# Nanobody substitutions against a PemK/MazF family toxin

The target is a PemK/MazF family toxin from a type II toxin-antitoxin system of Acidocella. The site spans strands, loops and a short stretch of helix, and mixes nonpolar side chains, charged groups and exposed backbone.

Target sequence: MGFKRWDIVRIPYPAGEKPAREHRPALVIVAGEIFKNHGLLWVLMITSVKNRGWPGDIEVGDMMAAGLGVPSVVRTAKMMTVEGREAEVIGALLGAARRQVSEQVFANMGLTGVTGPAG

Starting nanobody: EVQLLESGGGEVQPGGSLRLSCAASGFTISDYFTSWYRQAPGKQREWVSTIIPDGRTYYAESVKGRFTISRDNAKNTLYLQMSSLRAEDTAVYYCAKADVDEDNLLFGSGLYWGQGTLVTVKP

A model of the two together, with the target as the first chain:
Amino acid sequence: MGFKRWDIVRIPYPAGEKPAREHRPALVIVAGEIFKNHGLLWVLMITSVKNRGWPGDIEVGDMMAAGLGVPSVVRTAKMMTVEGREAEVIGALLGAARRQVSEQVFANMGLTGVTGPAG
Amino acid sequence: EVQLLESGGGEVQPGGSLRLSCAASGFTISDYFTSWYRQAPGKQREWVSTIIPDGRTYYAESVKGRFTISRDNAKNTLYLQMSSLRAEDTAVYYCAKADVDEDNLLFGSGLYWGQGTLVTVKP
């Protein structure tokens, strides 16, 4: 039961918001130590292209590799912490979208000028 | 009662063209995400193309530039214009309707399928 950055997972809705069997997709952006030590994942929510997009949305290019049935975007502005035990891998984000998501997350966090040690 | 009826399949030579049609009933085609999928023998069903209510279109990388999805709202019909066909395009092609919200993004969830139409591209 391991998770990697770029895994697409399905996660349940929080209790009381939707029937417990309903799930939504999300992109794992951080696993590693927070999963090893705490059983947690940091994820970005995924939604369809149905409505007008938000600034910072990144299209999922290969939706079948991602386990998705409709054209979708990674909504980089919606980061959440979820329990790894409640997540199930359904696919992976592939291709140029990985770089686009990384760059946008760095921008959202105010880290676009952050590089290695000064010198 | 949602019904989707595909037609227009057949045999073609490599490099040829074919247009598939999907007559929809029980819903207004322009109100939903509507898609083409295909399934080759022994393979999983794979997504080909989608058109959404506002008219934006999306394509799998393997067909981009060769296939065009469109619809005729007056006839309630979805189309797939296929060109530059290759042997790997041989498959049963299905049209699909999706009821899209956060619960229905997952493959297989909330999808309604037609019966399919066979496209054979001779080697």
């Amino acid at each position: 039961m391991g998770f990697k950055r770029w895994d697409i997972v399905r996660i349940p809705y929080p209790a009381g918001e939707k029937p417990a069997r309903e799930h939504r997709p999300a992109l794992v952006i951080v696993a590693g130590e927070i999963f090893k030590n705490h059983g947690l994942l940091w994820v970005l929510m995924i939604t369809s292209v149905k409505n007008r997009g938000w600034p910072g949305d990144i299209e999922v290019g290969d939706m079948m590799a991602a386990g998705l049935g409709v054209p979708s975007v990674v909504r980089t502005a919606k980061m959440m912490t979820v329990e790894g035990r409640e997540a199930e891998v359904i696919g992976a984000l592939l291709g140029a979208a990985r770089r686009q998501v990384s760059e946008q997350v760095f921008a959202n966090m105010g880290l676009t000028g952050v590089t290695g040690p000064a010198g | 009662e949602v019904q989707l009826l595909e037609s227009g399949g057949g045999e073609v030579q490599p490099g040829g063209s074919l247009r598939l049609s999907c007559a929809a009933s029980g819903f207004t085609i322009s109100d939903y995400f509507t898609s083409w999928y295909r399934q080759a023998p022994g393979k999983q069903r794979e997504w080909v193309s989608t058109i959404i209510p506002d008219g934006r279109t999306y394509y799998a990388e393997s067909v981009k530039g060769r296939f065009t999805i469109s619809r005729d709202n007056a006839k309630n019909t979805l189309y797939l214009q296929m060109s530059s066909l290759r042997a790997e395009d041989t498959a049963v092609y299905y049209c699909a309707k999706a009821d899209v919200d956060e619960d229905n993004l997952l493959f297989g969830s909330g999808l309604y399928w037609g019966q399919g139409t066979l496209v054979t591209v001779k080697p």

All structures are computed, and each effect comes from a model's assessment of the predicted interface, with nothing measured. Each round modifies the reference, meaning the best design so far. Numbering is sequential along each chain and follows no antibody scheme.

## Round 1: L106I

L106I, in CDR3, is computed to be favorable and is carried forward. Leu106 packs against target Arg10 and Pro25, while Ile106 keeps Pro25 and trades Arg10 for Ile90. The branched side chain may fit better against this more nonpolar pair.

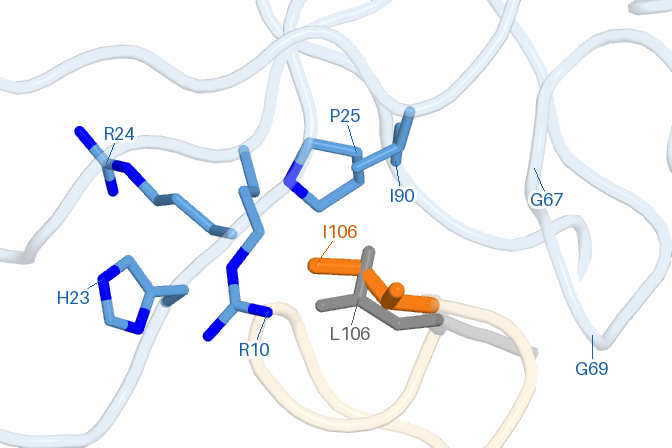
L106I near target Arg10, Pro25 and Ile90, with the old side chain gray, the new one orange and target residues blue. In every panel, a dashed line is a polar contact in that particular model; the discussion ignores those that don't recur across predictions.

## Round 2: L105R

The predicted effect of L105R is negative, and the reference stands. Leu105 lies against target Pro25, Ile46, Thr47, Ser48 and Val70, with a backbone hydrogen bond to Gly69. Arg105 only grazes target Arg21, Glu22 and His23.

Binder Ile106 gains target Val70, binder Leu111 reaches Gly69, and binder Gly108 forms a backbone hydrogen bond with Gly67, but binder Arg56 loses its bond to Val49. The gains apparently do not repay the removal of leucine from a largely nonpolar patch.

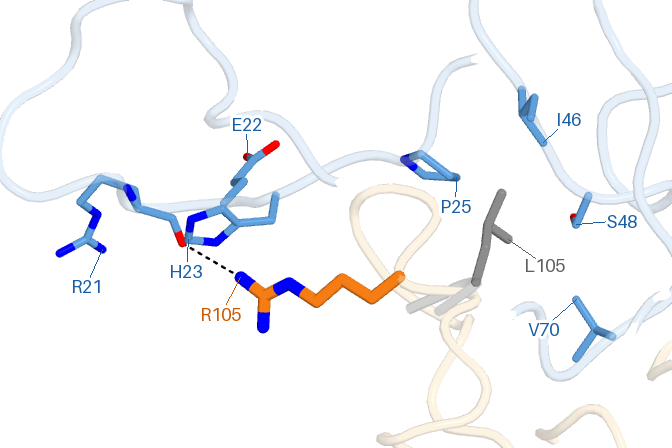
L105R with target Arg21, Glu22, His23, Pro25, Ile46 and Val70.

## Round 3: V100Q

The calculation disfavors V100Q in CDR3, so it is dropped. Val100 rests on target Val70, whereas Gln100 merely brushes Lys50. Binder Asp103 also leaves target Glu22 and gains a hydrogen bond to Tyr13. The lost nonpolar contact is a plausible cost.

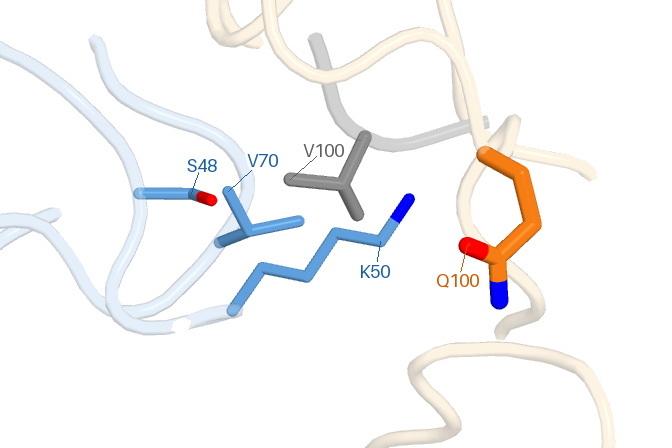
V100Q beside target Ser48, Lys50 and Val70.

## Round 4: Y58M and L105F

Together, Y58M in CDR2 and L105F in CDR3 are computed to be strongly unfavorable, and neither is kept. In the reference, Tyr58 covers target Val49 and Pro71, and Leu105 occupies the patch around Pro25 and Val70. The variant cannot be placed reliably, so its contacts offer no explanation and neither substitution can be singled out.

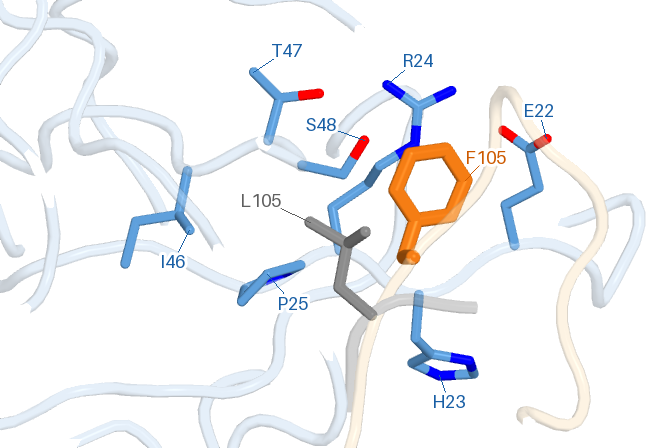
L105F with target Pro25, Ile46, Thr47 and Ser48.

## Round 5: L105R and G108L

L105R combined with G108L has a positive predicted effect, and both enter the reference. Arg105 gives up the leucine's contacts and finds no stable partner. Where Gly108 has no lasting contact, Leu108 packs against target Met64, Gly67, Leu68 and Gly69 and forms a backbone hydrogen bond with Gly67. Binder Ile106 gains target Leu68 and Val70, and the backbone of binder Val100 bonds to Lys50.

Leu108 takes the place that binder Phe107 holds in the starting design, suggesting that the loop shifts by one residue. Since L105R alone is unfavorable, G108L makes the difference here, perhaps by anchoring the shifted loop. Its effect without Arg105 is untested.

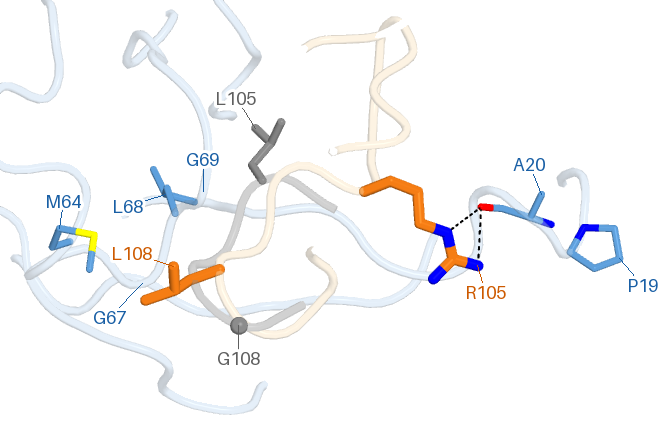
L105R and G108L with target Met64, Gly67, Leu68 and Gly69, the old binder overlaid on the new pose.

## Round 6: E102D and S109D

The CDR3 pair E102D and S109D is favored by the calculation and is retained. Ser109 only skims target Arg10, while Asp109 forms a salt bridge with it. Glu102 has no persistent contact, and Asp102 sits near the like charge of target Glu22. Binder Val100 loses its bond to Lys50. The salt bridge is the likelier benefit, though this round does not separate the substitutions.

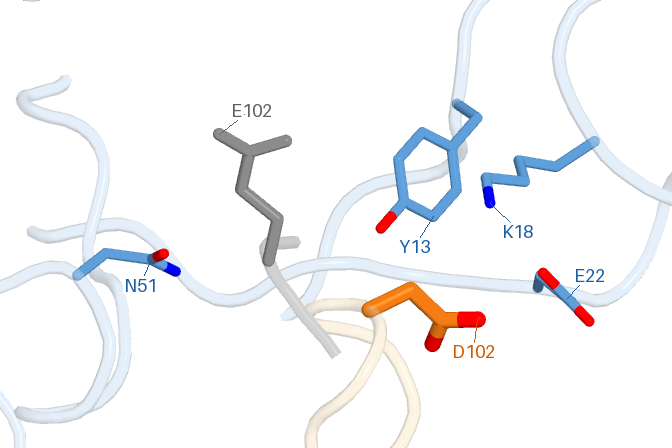
E102D near target Tyr13, Lys18, Glu22 and Asn51.

## Round 7: F33R and I52V

F33R in CDR1 and I52V in CDR2 have a large negative predicted effect and are discarded. Phe33 packs against target Ser48, Lys50 and Val70, of which Arg33 keeps only Val70. Ile52 leans on Lys50, which the shorter Val52 hardly reaches.

Binder Trp47 also loses target Met64, although CDR3 gains contacts with Thr47, Ser48 and Asn51. Thinner packing and a positive charge near target Lys50 could both contribute.

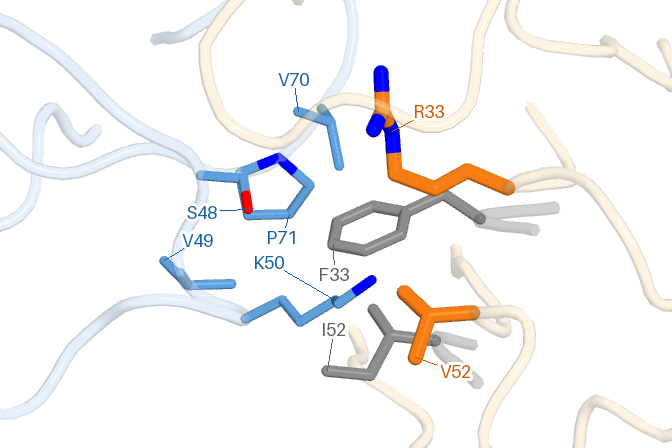
F33R and I52V with target Ser48, Lys50 and Val70.

## Round 8: F33Y and D102Y

F33Y with D102Y is computed to be unfavorable, leaving the reference unchanged. Tyr33 retains target Lys50 and Val70 but loses Ser48. Tyr102 removes the like charge near target Glu22 and makes no stable contact. The added hydroxyl at position 33 may fit poorly, but either substitution could be responsible.

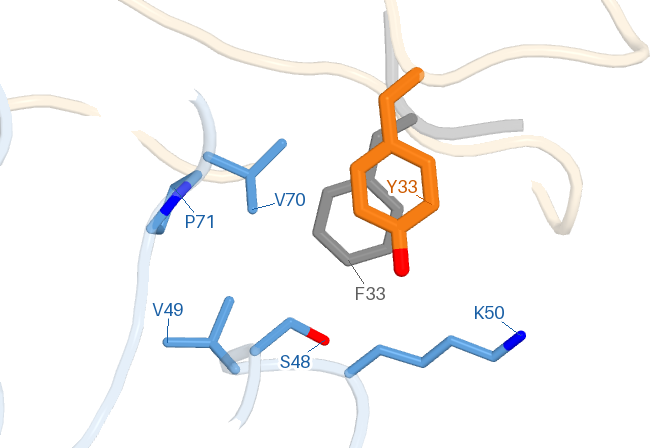
F33Y beside target Ser48, Lys50 and Val70.

## Round 9: D103E

The predicted effect of D103E is neutral, so Asp103 stays. Here the aspartate only lightly touches target Thr47 and Ser48, while Glu103 makes a backbone hydrogen bond with Ser48 and packs against Lys50 and Asn51. The added contacts bring no evident benefit.

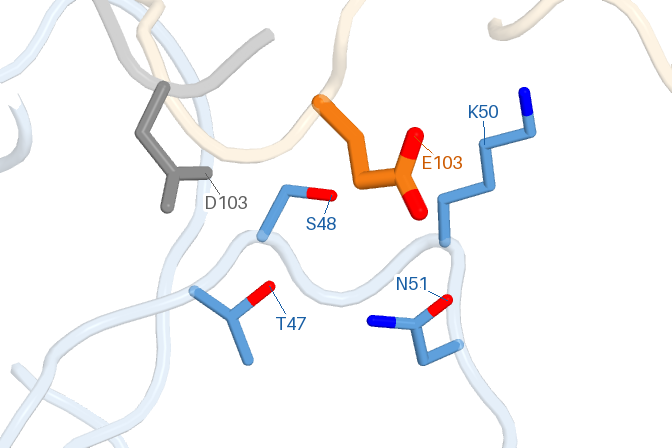
D103E with target Thr47, Ser48, Lys50 and Asn51, the old binder overlaid on the new pose.

## Round 10: A98L

The calculation favors A98L, near the start of CDR3, and it joins the reference. Ala98 has no steady contact, and Leu98 just reaches target Val70. Elsewhere, binder Asp103 gains a backbone hydrogen bond to target Thr47 and packing against Asn51, while binder Ile106 gains Ser48. The larger side chain may act indirectly by supporting the loop.

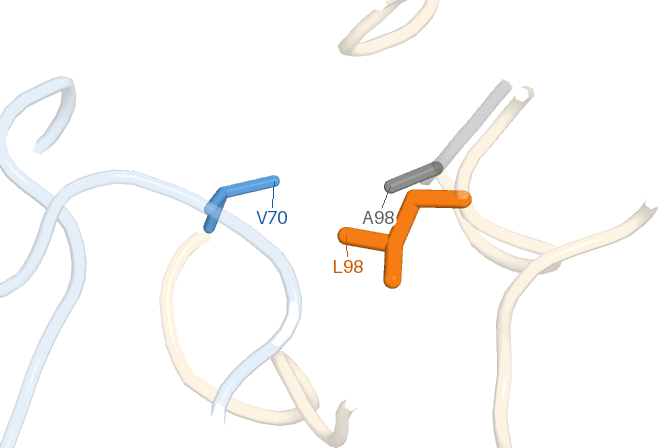
A98L with target Val70.

## Round 11: D103Y and F107Y

D103Y and F107Y together are computed to be about neutral and are not adopted. Tyr103 preserves the backbone bonds to target Thr47 and Ser48 and the packing against Lys50 and Asn51, but loses the aspartate's salt bridge to Lys50. Like Phe107, Tyr107 lies against target Arg10, His23, Arg24, Pro25 and Ile90, and it adds hydrogen bonds to the backbone of His23 and Arg24. Gains and losses may cancel, or both positions may simply tolerate the change.

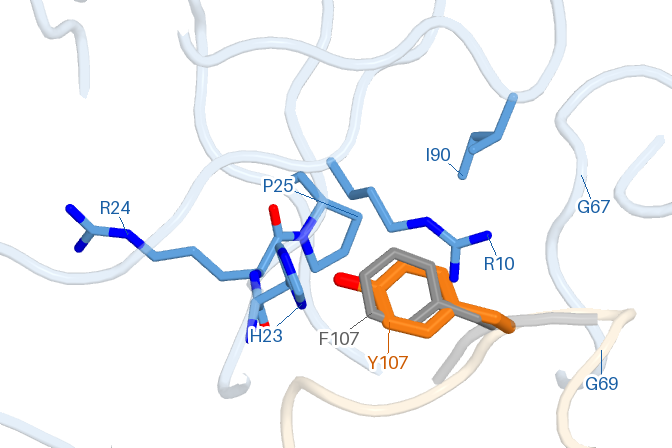
F107Y among target Arg10, His23, Arg24, Pro25 and Ile90.

## Round 12: I106V and L111V

I106V with L111V is strongly disfavored by the calculation, and the reference stands. Val106 keeps target Val70 and the backbone bond to Gly69 but loses the isoleucine's packing against Pro25, Thr47 and Ser48. Val111 scarcely reaches target Gly69, on which Leu111 rests.

Beyond CDR3, binder Phe33 loses target Ser48, and binder Thr50 and Tyr58 lose Pro71. Shortening both side chains appears to loosen the wider interface.

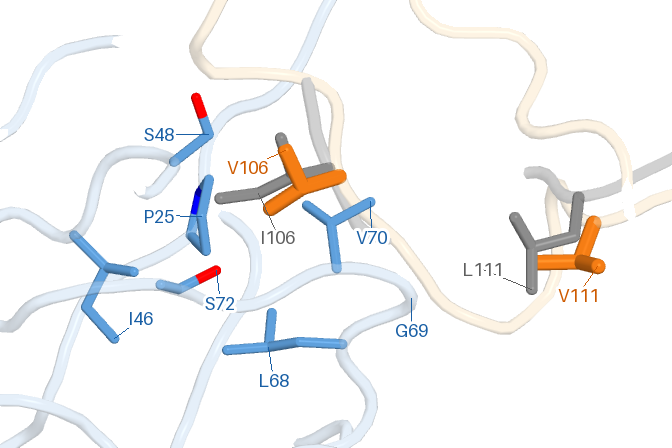
I106V and L111V with target Pro25, Ser48, Gly69 and Val70.

## Round 13: D109K

For D109K the predicted effect is negative, so Asp109 remains. The salt bridge to target Arg10 disappears, and Lys109 finds no lasting partner. This single charge reversal supports the inference that an acid suits this position.

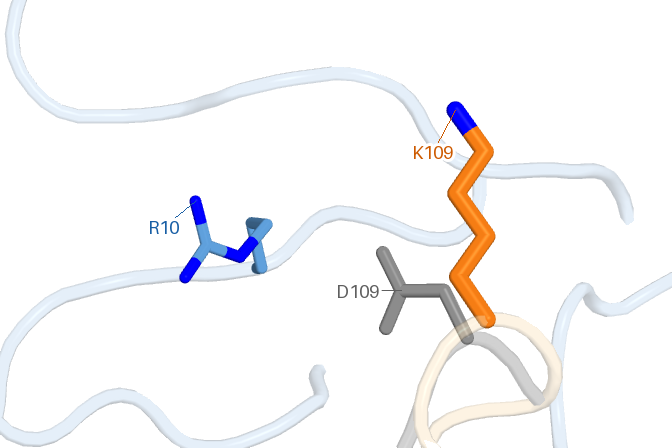
D109K with target Arg10.

## Round 14: I52M and L108I

I52M and L108I are computed to be strongly unfavorable as a pair and are dropped. Met52 still packs against target Lys50. Ile108 keeps the leucine's contacts with target Met64, Gly67, Leu68 and Gly69, including the backbone bond. Side-chain shape may matter, but the contacts do not explain the result.

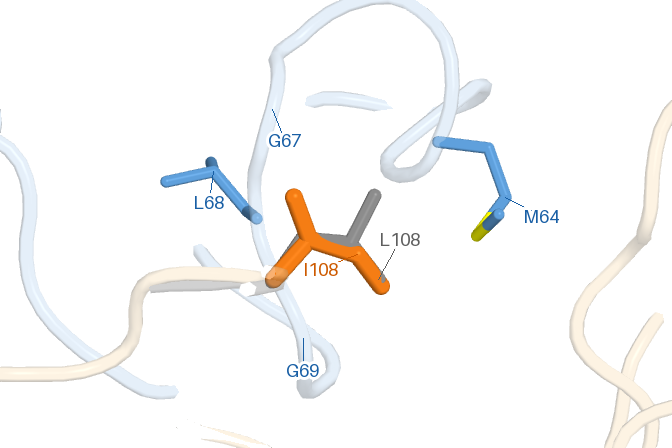
L108I beside target Met64, Gly67, Leu68 and Gly69.

## Round 15: Y58W and N104D

Y58W with N104D leaves the prediction essentially unchanged, and the reference is retained. Trp58 covers target Val49 and Pro71 as Tyr58 does. Asp104 keeps the asparagine's packing against target Arg24 and hydrogen bond to Thr47, and adds a salt bridge to Arg24, without a net benefit for the pair.

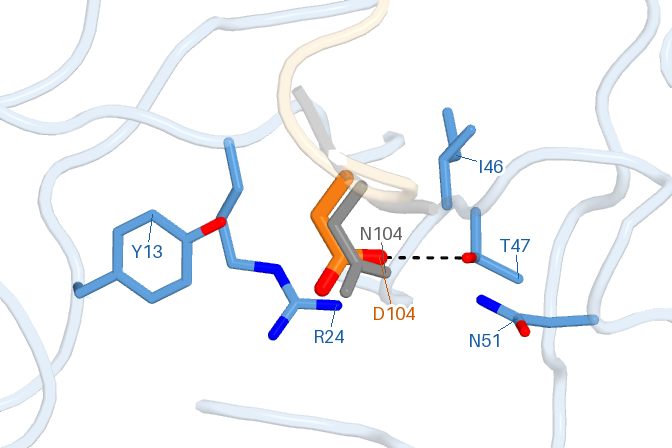
N104D near target Arg24 and Thr47.

## The resulting design

The best design is the reference from round 10, which carries A98L, E102D, L105R, L106I, G108L and S109D. The calculation strongly favors it over the start, and its interface is predicted with confidence.

Final sequence: EVQLLESGGGEVQPGGSLRLSCAASGFTISDYFTSWYRQAPGKQREWVSTIIPDGRTYYAESVKGRFTISRDNAKNTLYLQMSSLRAEDTAVYYCAKLDVDDDNRIFLDGLYWGQGTLVTVKP

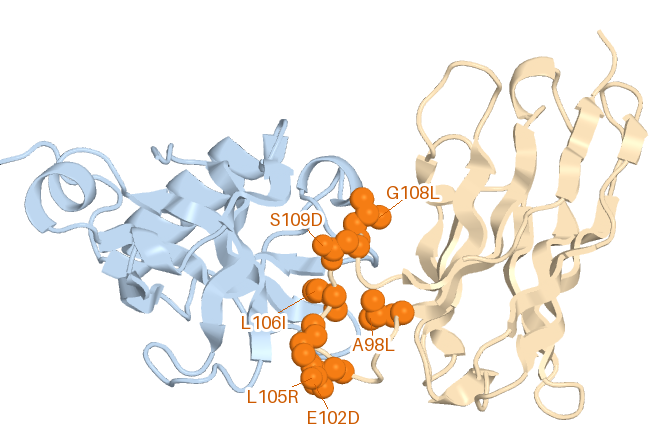
The whole final complex, with the target pale blue, the binder pale orange and side chains that differ from the start as orange spheres.

## What this target wants from a binder

The predictions favor a nonpolar CDR3 segment that also pairs with exposed target backbone. Binder Ile106 sits between target Pro25 and Val70 and bonds to Gly69. Binder Phe107 offers an aromatic ring to the surface around target Arg24, Pro25 and Ile90. Binder Leu108 covers target Met64 and Leu68 and bonds to Gly67. Leucines at binder positions 98 and 111 appear to support this arrangement.

Around this core, the favored design has an acid at position 109 facing target Arg10, and sets Phe33 and Ile52 against target Lys50. Its framework Tyr37 and Trp47 meet target Met64, and an aromatic residue at position 58 covers target Val49 and Pro71. Position 103 appears tolerant, perhaps because it bonds largely through its backbone.

The predictions disfavor lysine at 109, glutamine at 100, and arginine at 105 unless Leu108 accompanies it. Paired substitutions also argue for caution in making position 33 more polar, shortening 106 and 111, reshaping 52 and 108, or combining Met58 with Phe105. Added hydrogen bonds and salt bridges do not reliably improve the prediction, so the close nonpolar fit is the first thing to preserve.